Side-chain variants of a minibinder against methylated-DNA--protein-cysteine methyltransferase

The starting design is a 65-residue minibinder of helices and strands, and it has no reliably modelled position on its target, the DNA repair protein methylated-DNA--protein-cysteine methyltransferase. All structures and binding outcomes here are computed predictions, not laboratory measurements.

Target sequence: MALHRTYYRTAIGLIEIRGTERGIEGVSFVEADEGPQETDLEEKDLEEKRPKGDGAGGEGQRDGEKALPACLQACVQQLDEYFQGARQSFSLALALQGTAFQRRVWEALAAIPFGETRSYREIAEAIGNPKAVRAVGGANHNNPVGIIVPCHRVIGSDGSLTGYGGGLWRKEWLLNHEKAGR

Starting binder sequence: PDLIEIELVAQPGEPATPAAAARRIERMARRNPAFRRDLRRKLRRHRPRRAERRGGILRIFLEPR

Structure prediction before any mutation:
Amino acid sequence: MALHRTYYRTAIGLIEIRGTERGIEGVSFVEADEGPQETDLEEKDLEEKRPKGDGAGGEGQRDGEKALPACLQACVQQLDEYFQGARQSFSLALALQGTAFQRRVWEALAAIPFGETRSYREIAEAIGNPKAVRAVGGANHNNPVGIIVPCHRVIGSDGSLTGYGGGLWRKEWLLNHEKAGR
Amino acid sequence: PDLIEIELVAQPGEPATPAAAARRIERMARRNPAFRRDLRRKLRRHRPRRAERRGGILRIFLEPR
């Protein structure tokens, strides 16, 4: 089963989506020097409608739906809806790979509702290991399927932002985005 | 190829039973023709026998007929 990749330009950067027909294995932001050679989208970042996103200056698009597994096509569509404020939860097949501890953390993250947050301590308690707060932070940082498994919804007990693999400015953006769409 | 797993983002209030898993798979297949084709291949030799919910993830296990 071949690994497929596709790209989706958002207001906060280019997303790489990885998966097979079995499910999504990865969703992550990529640096400008990786993935498709797309330009900044500052003017398009101001557009309130990110429709069919194809014209956003990002040309990681693949016109052929038949060229991508259905799960990747669905992932692109649902991420587009999320960034436009039209979707609060996802309906996607996932293929999460990690240690037993990592998977327990990611499963707990996936239960956090849109627009809500949890502390690292609350997650450690939810997985039955209240002493593992630092390890939860590590697993949160290493989440392979960003946004869909909402690691950005976990924050410090004092409200501080830590442990986001896509950069703290993106974590802040995602949290503000969800507060506006509550 | 004895056991096939399908992991899905769990829906609110969704029970983790074989009947509910079958309904969930049918709903996803209705909306997604490629998922349907892949599912039909799997269901020729397997059937959904178990499901479990762990946090926000629904895991569905297809076992050989």

Each trial makes a mutation in the baseline, the best binder so far, and is judged against it.

The first trial is L8H, in the binder's first strand, where Leu8 has no assignable partner. The mutant's predicted binding is diminished. It too lacks a settled position, so contacts cannot explain the difference, and Leu8 stays.

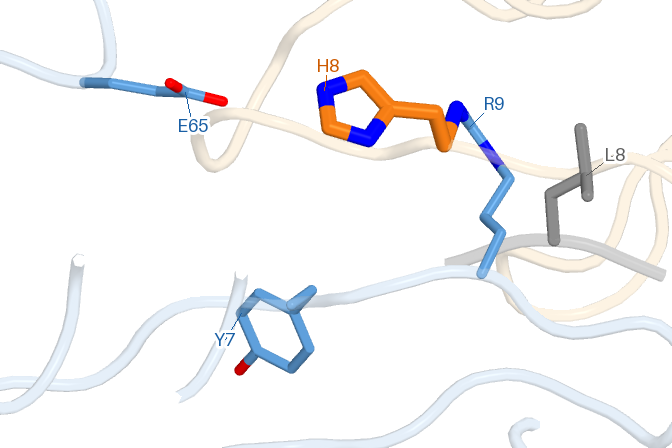
L8H near target Tyr7, Arg9 and Glu65, with the old binder overlaid on the new pose, the old side chain gray, the new one orange and target residues blue. Each close-up shows one of several predicted models, with close polar atoms joined by dashes; the description keeps to bonds found in a majority of the models.

R31P replaces Arg31, a binder loop residue also without defined contacts. The modelled interface after R31P is plausibly far more stable, and this variant becomes the baseline. The binder now takes a definite position, although Pro31 makes no steady contact with the target. Proline may act indirectly, restricting the loop to a shape that suits docking.

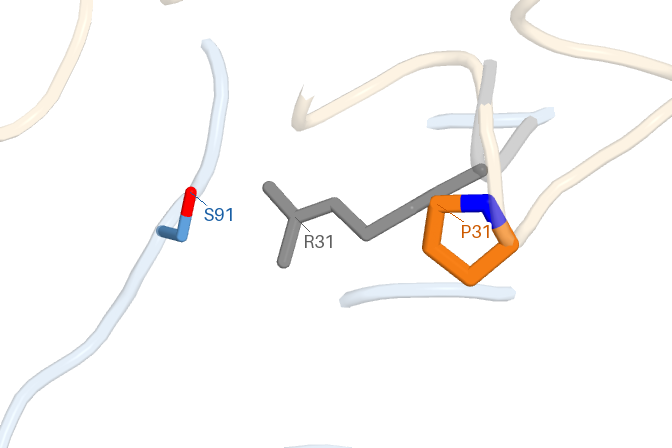
R31P beside target Ser91.

V9S alters the binder's first strand, where Val9 rests against target Phe90 and Leu94 and shares a backbone hydrogen bond with target Leu92. As I read the prediction, V9S is a large loss for binding. The variant has no dependable pose, probably because small, polar serine cannot supply the hydrophobic cover that supports the strand pairing.

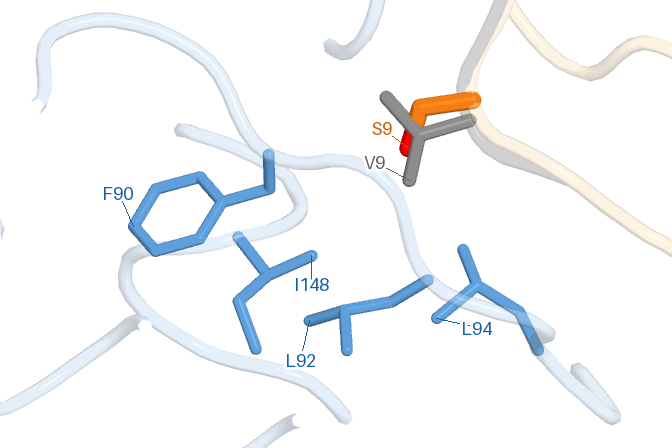
V9S overlaid on the earlier pose, with target Phe90, Leu92, Leu94 and Ile148.

In the binder's second helix, Phe35 lies against target Ala70. Were the binder to take on F35A, the expected result would be improved binding, and the mutation is carried forward. Ala35 only grazes Ala70, so added contact is not the explanation. The ring may have been too bulky for the helix to sit comfortably.

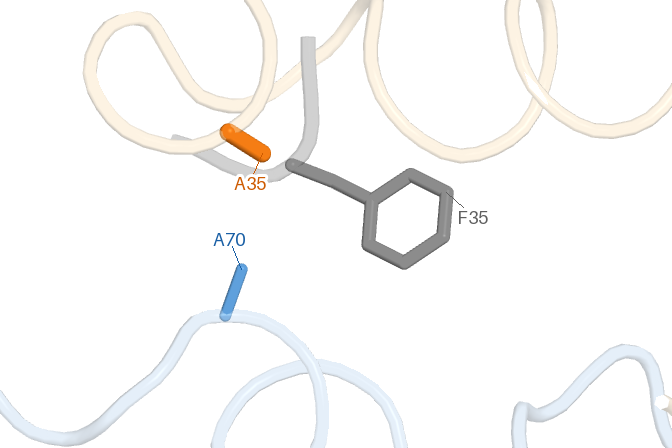
F35A beside target Ala70.

M28W enlarges Met28, which reaches from the binder's first helix to target Ser91 and Leu92. The mutant shows diminished binding in the prediction. Tryptophan keeps Leu92 but exchanges Ser91 for target Ala93, suggesting that a rigid ring follows this surface less well than a flexible chain.

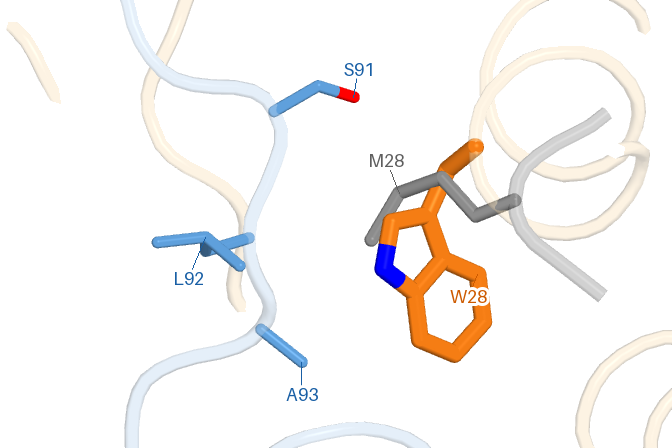
M28W with target Ser91, Leu92 and Ala93.

G56S adds a side chain to Gly56, a binder loop residue whose backbone hydrogen-bonds to that of target Glu107. The computed interface is plausibly much less stable, and the binder no longer docks in a defined way. The close backbone approach may leave no room for a side chain, or may need a conformation that favors glycine.

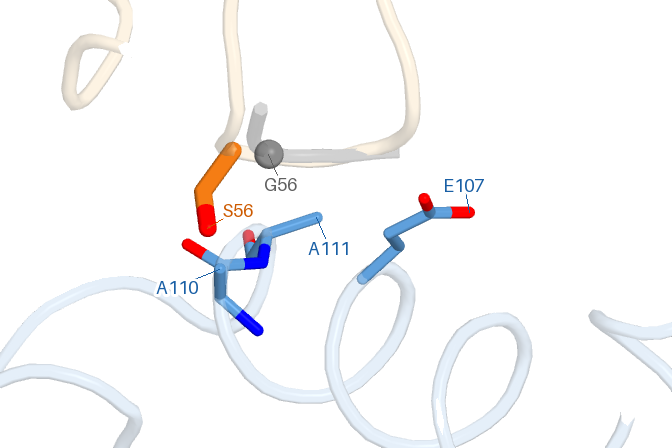
G56S overlaid on the earlier pose, with target Glu107, Ala110 and Ala111.

R24M changes Arg24 of the binder's first helix, a hydrogen-bond partner of target Ser91. I take R24M to be a large predicted loss for binding. No reliable placement remains. Methionine retains much of arginine's length but lacks its charge and hydrogen-bond donors, so the polar tip is probably what matters.

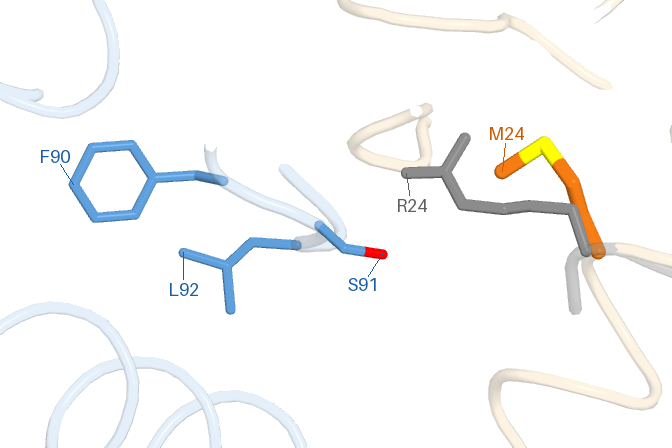
R24M overlaid on the earlier pose, with target Phe90, Ser91 and Leu92.

V9P returns to binder Val9, with its side chain on target Phe90 and Leu94 and its backbone paired with Leu92. Were the binder to adopt it, the predicted result would be a severe loss of binding. The pose again becomes uncertain. Proline has no amide hydrogen to donate and distorts strands, so together with serine it suggests that this site needs both a nonpolar side chain and a regular backbone.

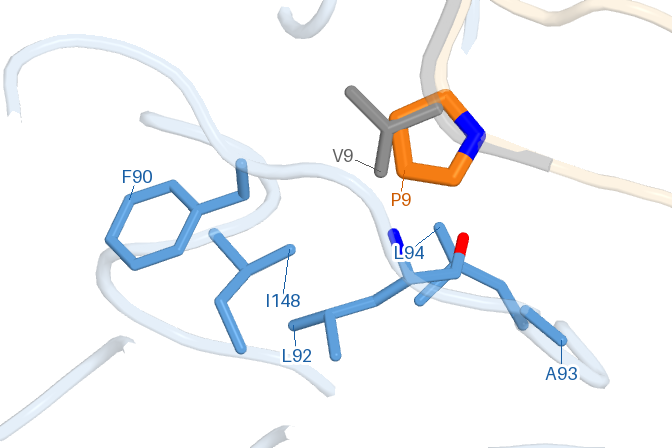
V9P overlaid on the earlier pose, with target Phe90, Leu92, Ala93, Leu94 and Ile148.

E7V replaces Glu7 in the binder's first strand, which forms a backbone hydrogen bond with target Leu94 and a salt bridge with target Arg103. In this mutant, predicted binding is roughly preserved, and the baseline keeps Glu7. Valine holds the backbone bond and leans on Leu94, a nonpolar contact that may offset the missing salt bridge.

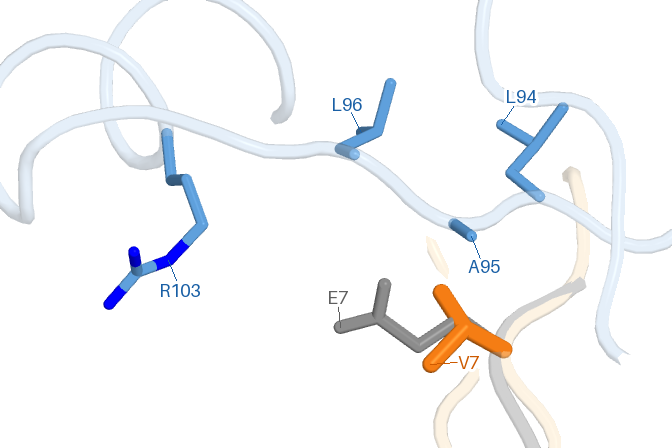
E7V with target Leu94, Ala95, Leu96 and Arg103.

E7K reverses the charge of the same glutamate, the partner of target Leu94 and Arg103. The modelled interface after E7K is plausibly far less stable. The binder finds no trustworthy position, likely because lysine faces the positive Arg103. Removing the attraction appears tolerable where introducing repulsion does not.

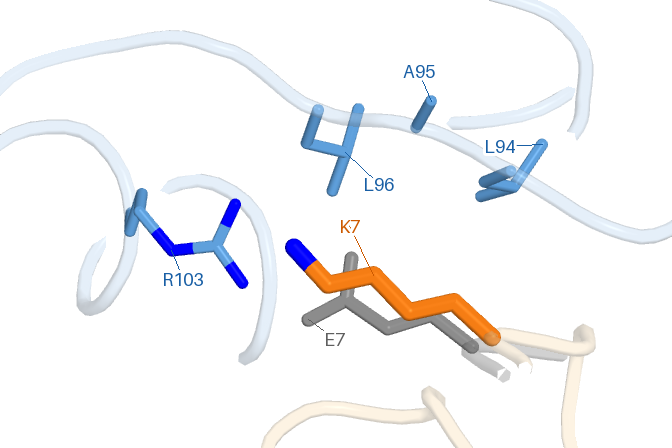
E7K overlaid on the earlier pose, with target Leu94, Ala95, Leu96 and Arg103.

G56I puts a branched, nonpolar residue in place of binder Gly56, whose backbone meets target Glu107. By my reading, the computed effect is a large loss for binding. As with serine, the pose is unresolved. The shared outcome of a polar and a nonpolar replacement points to limited space or backbone geometry.

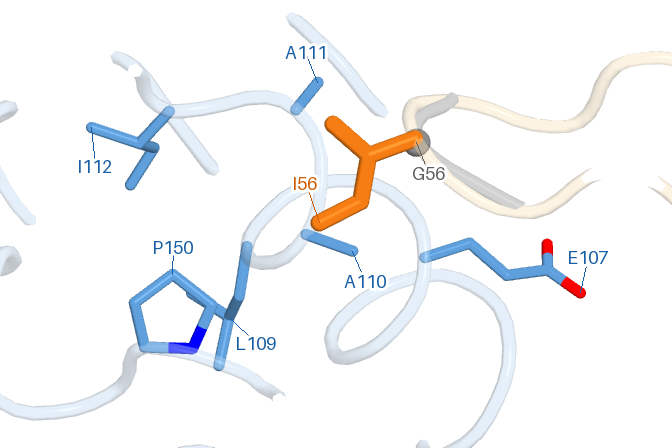
G56I overlaid on the earlier pose, with target Glu107, Leu109, Ala110, Ala111, Ile112 and Pro150.

M28L revisits binder Met28, which touches target Ser91 and Leu92. Were leucine to take its place, binding would be expected to fall sharply. Leu28 touches only Leu92. Both replacements give up Ser91, which may require methionine's unbranched reach, though the contacts do not clearly explain the size of this drop.

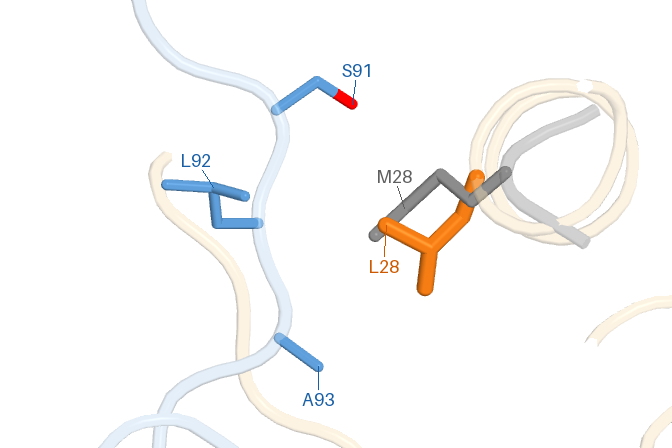
M28L with target Ser91, Leu92 and Ala93.

A35V adds two methyl groups to binder Ala35, which just brushes target Ala70. The mutant's predicted binding is greatly enhanced, and it becomes the baseline. Val35 sits against Ala70, as does binder Ala34 now. Binder Asn32 gains a hydrogen bond to target Gln77 and binder Val9 gains contact with target Ala110, while binder Met28 leaves target Leu92. Valine seems to fill space that alanine leaves empty without the bulk of phenylalanine, letting the wider interface resettle.

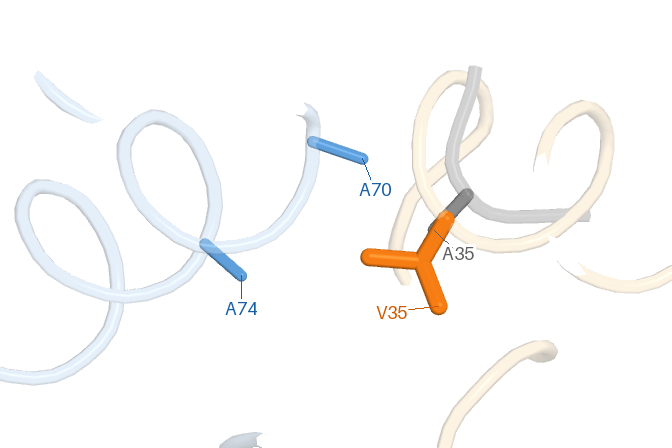
A35V with target Ala70 and Ala74, the old binder overlaid on the new pose.

E7Y replaces binder Glu7, which now hydrogen-bonds to the backbone of target Leu96 as well as engaging Leu94 and Arg103. The predicted interface is plausibly less stable. Like valine, tyrosine keeps the backbone bond and lies against Leu94, but it lacks the Arg103 and Leu96 interactions. The ring may fit less well than valine, or glutamate may be worth more in this baseline.

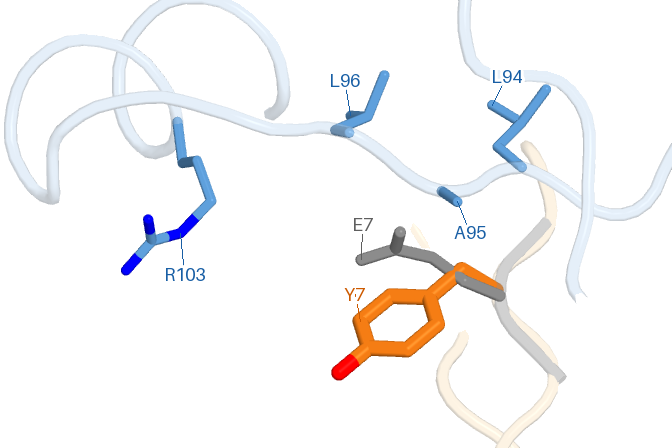
E7Y with target Leu94, Ala95, Leu96 and Arg103.

I6Q changes Ile6, a residue of the binder's first strand in light contact with target Ala93. I read I6Q as a loss for predicted binding. Glutamine skims target Arg22 and Ala93, and binder Glu7 gains packing against target Leu94. However, binder Val9 parts from target Ala110, and binder Arg54 loses its salt bridge to target Glu107. Isoleucine, which favors strands, may help align these other contacts.

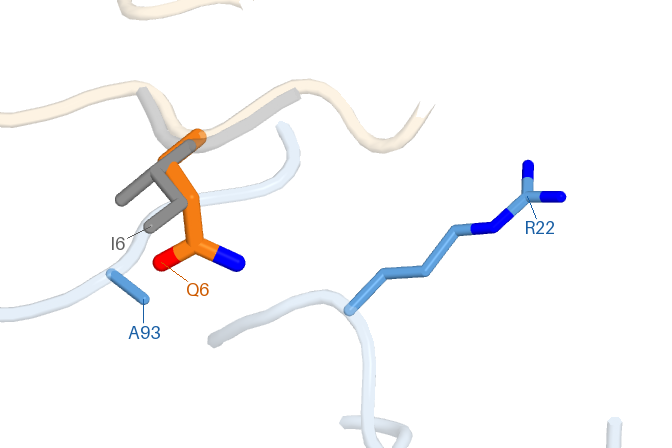
I6Q with target Arg22 and Ala93.

R54L replaces Arg54 in the binder's second strand, which pairs with target Glu107 but also lies near the like charge of target Arg104. Were the binder to take on R54L, predicted binding would be about the same, so Arg54 stays. Leucine rests against Glu107, and the loss of an attraction may be balanced by this packing and by relief from repulsion.

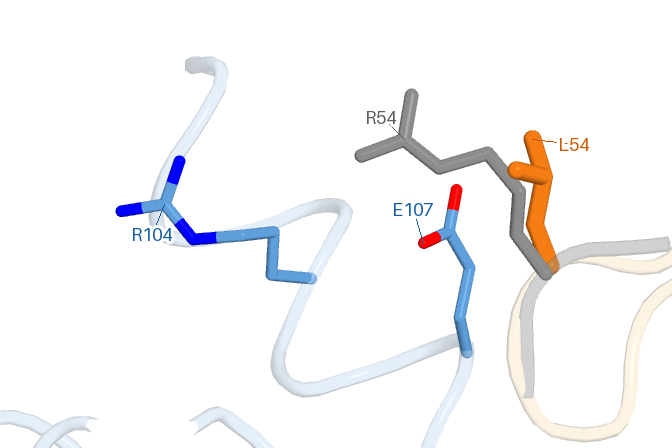
R54L with target Arg104 and Glu107.

The best design overall is R31P+F35V, with position 35 reached by way of alanine. It is predicted to bind far better than the start, and its interface is modelled with confidence.

Final binder sequence: PDLIEIELVAQPGEPATPAAAARRIERMARPNPAVRRDLRRKLRRHRPRRAERRGGILRIFLEPR

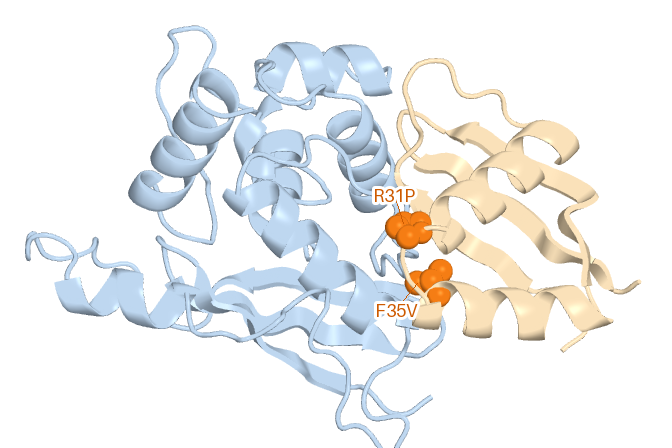
The final complex, with the target pale blue, the binder pale orange and the side chains that differ from the start as orange spheres.

Against this target, the predictions favor a binder strand that pairs with the backbone around target Leu92 to Leu94. That strand carries nonpolar Ile6, Leu8 and Val9, with Leu8 meeting target Leu92 and Val9 meeting target Ala110 in the final complex. Binder position 7 suits glutamate, facing target Arg103, although valine is comparable in an earlier baseline. Near target Glu107, the predictions favor glycine at binder position 56 and accept arginine or leucine at 54, while binder Ile57, never varied, covers target Glu107 and Ala110.

On the binder's helical side, they favor Arg24 for its hydrogen bond to target Ser91, flexible methionine at 28, proline at 31, and medium-sized valine at 35 against target Ala70, with binder Asn32 reaching target Gln77. They disfavor polar replacements at 6, 8 and 9, proline at 9, lysine or tyrosine at 7, loss of the polar tip at 24, leucine or tryptophan at 28, a bulky ring at 35, and an added side chain at 56.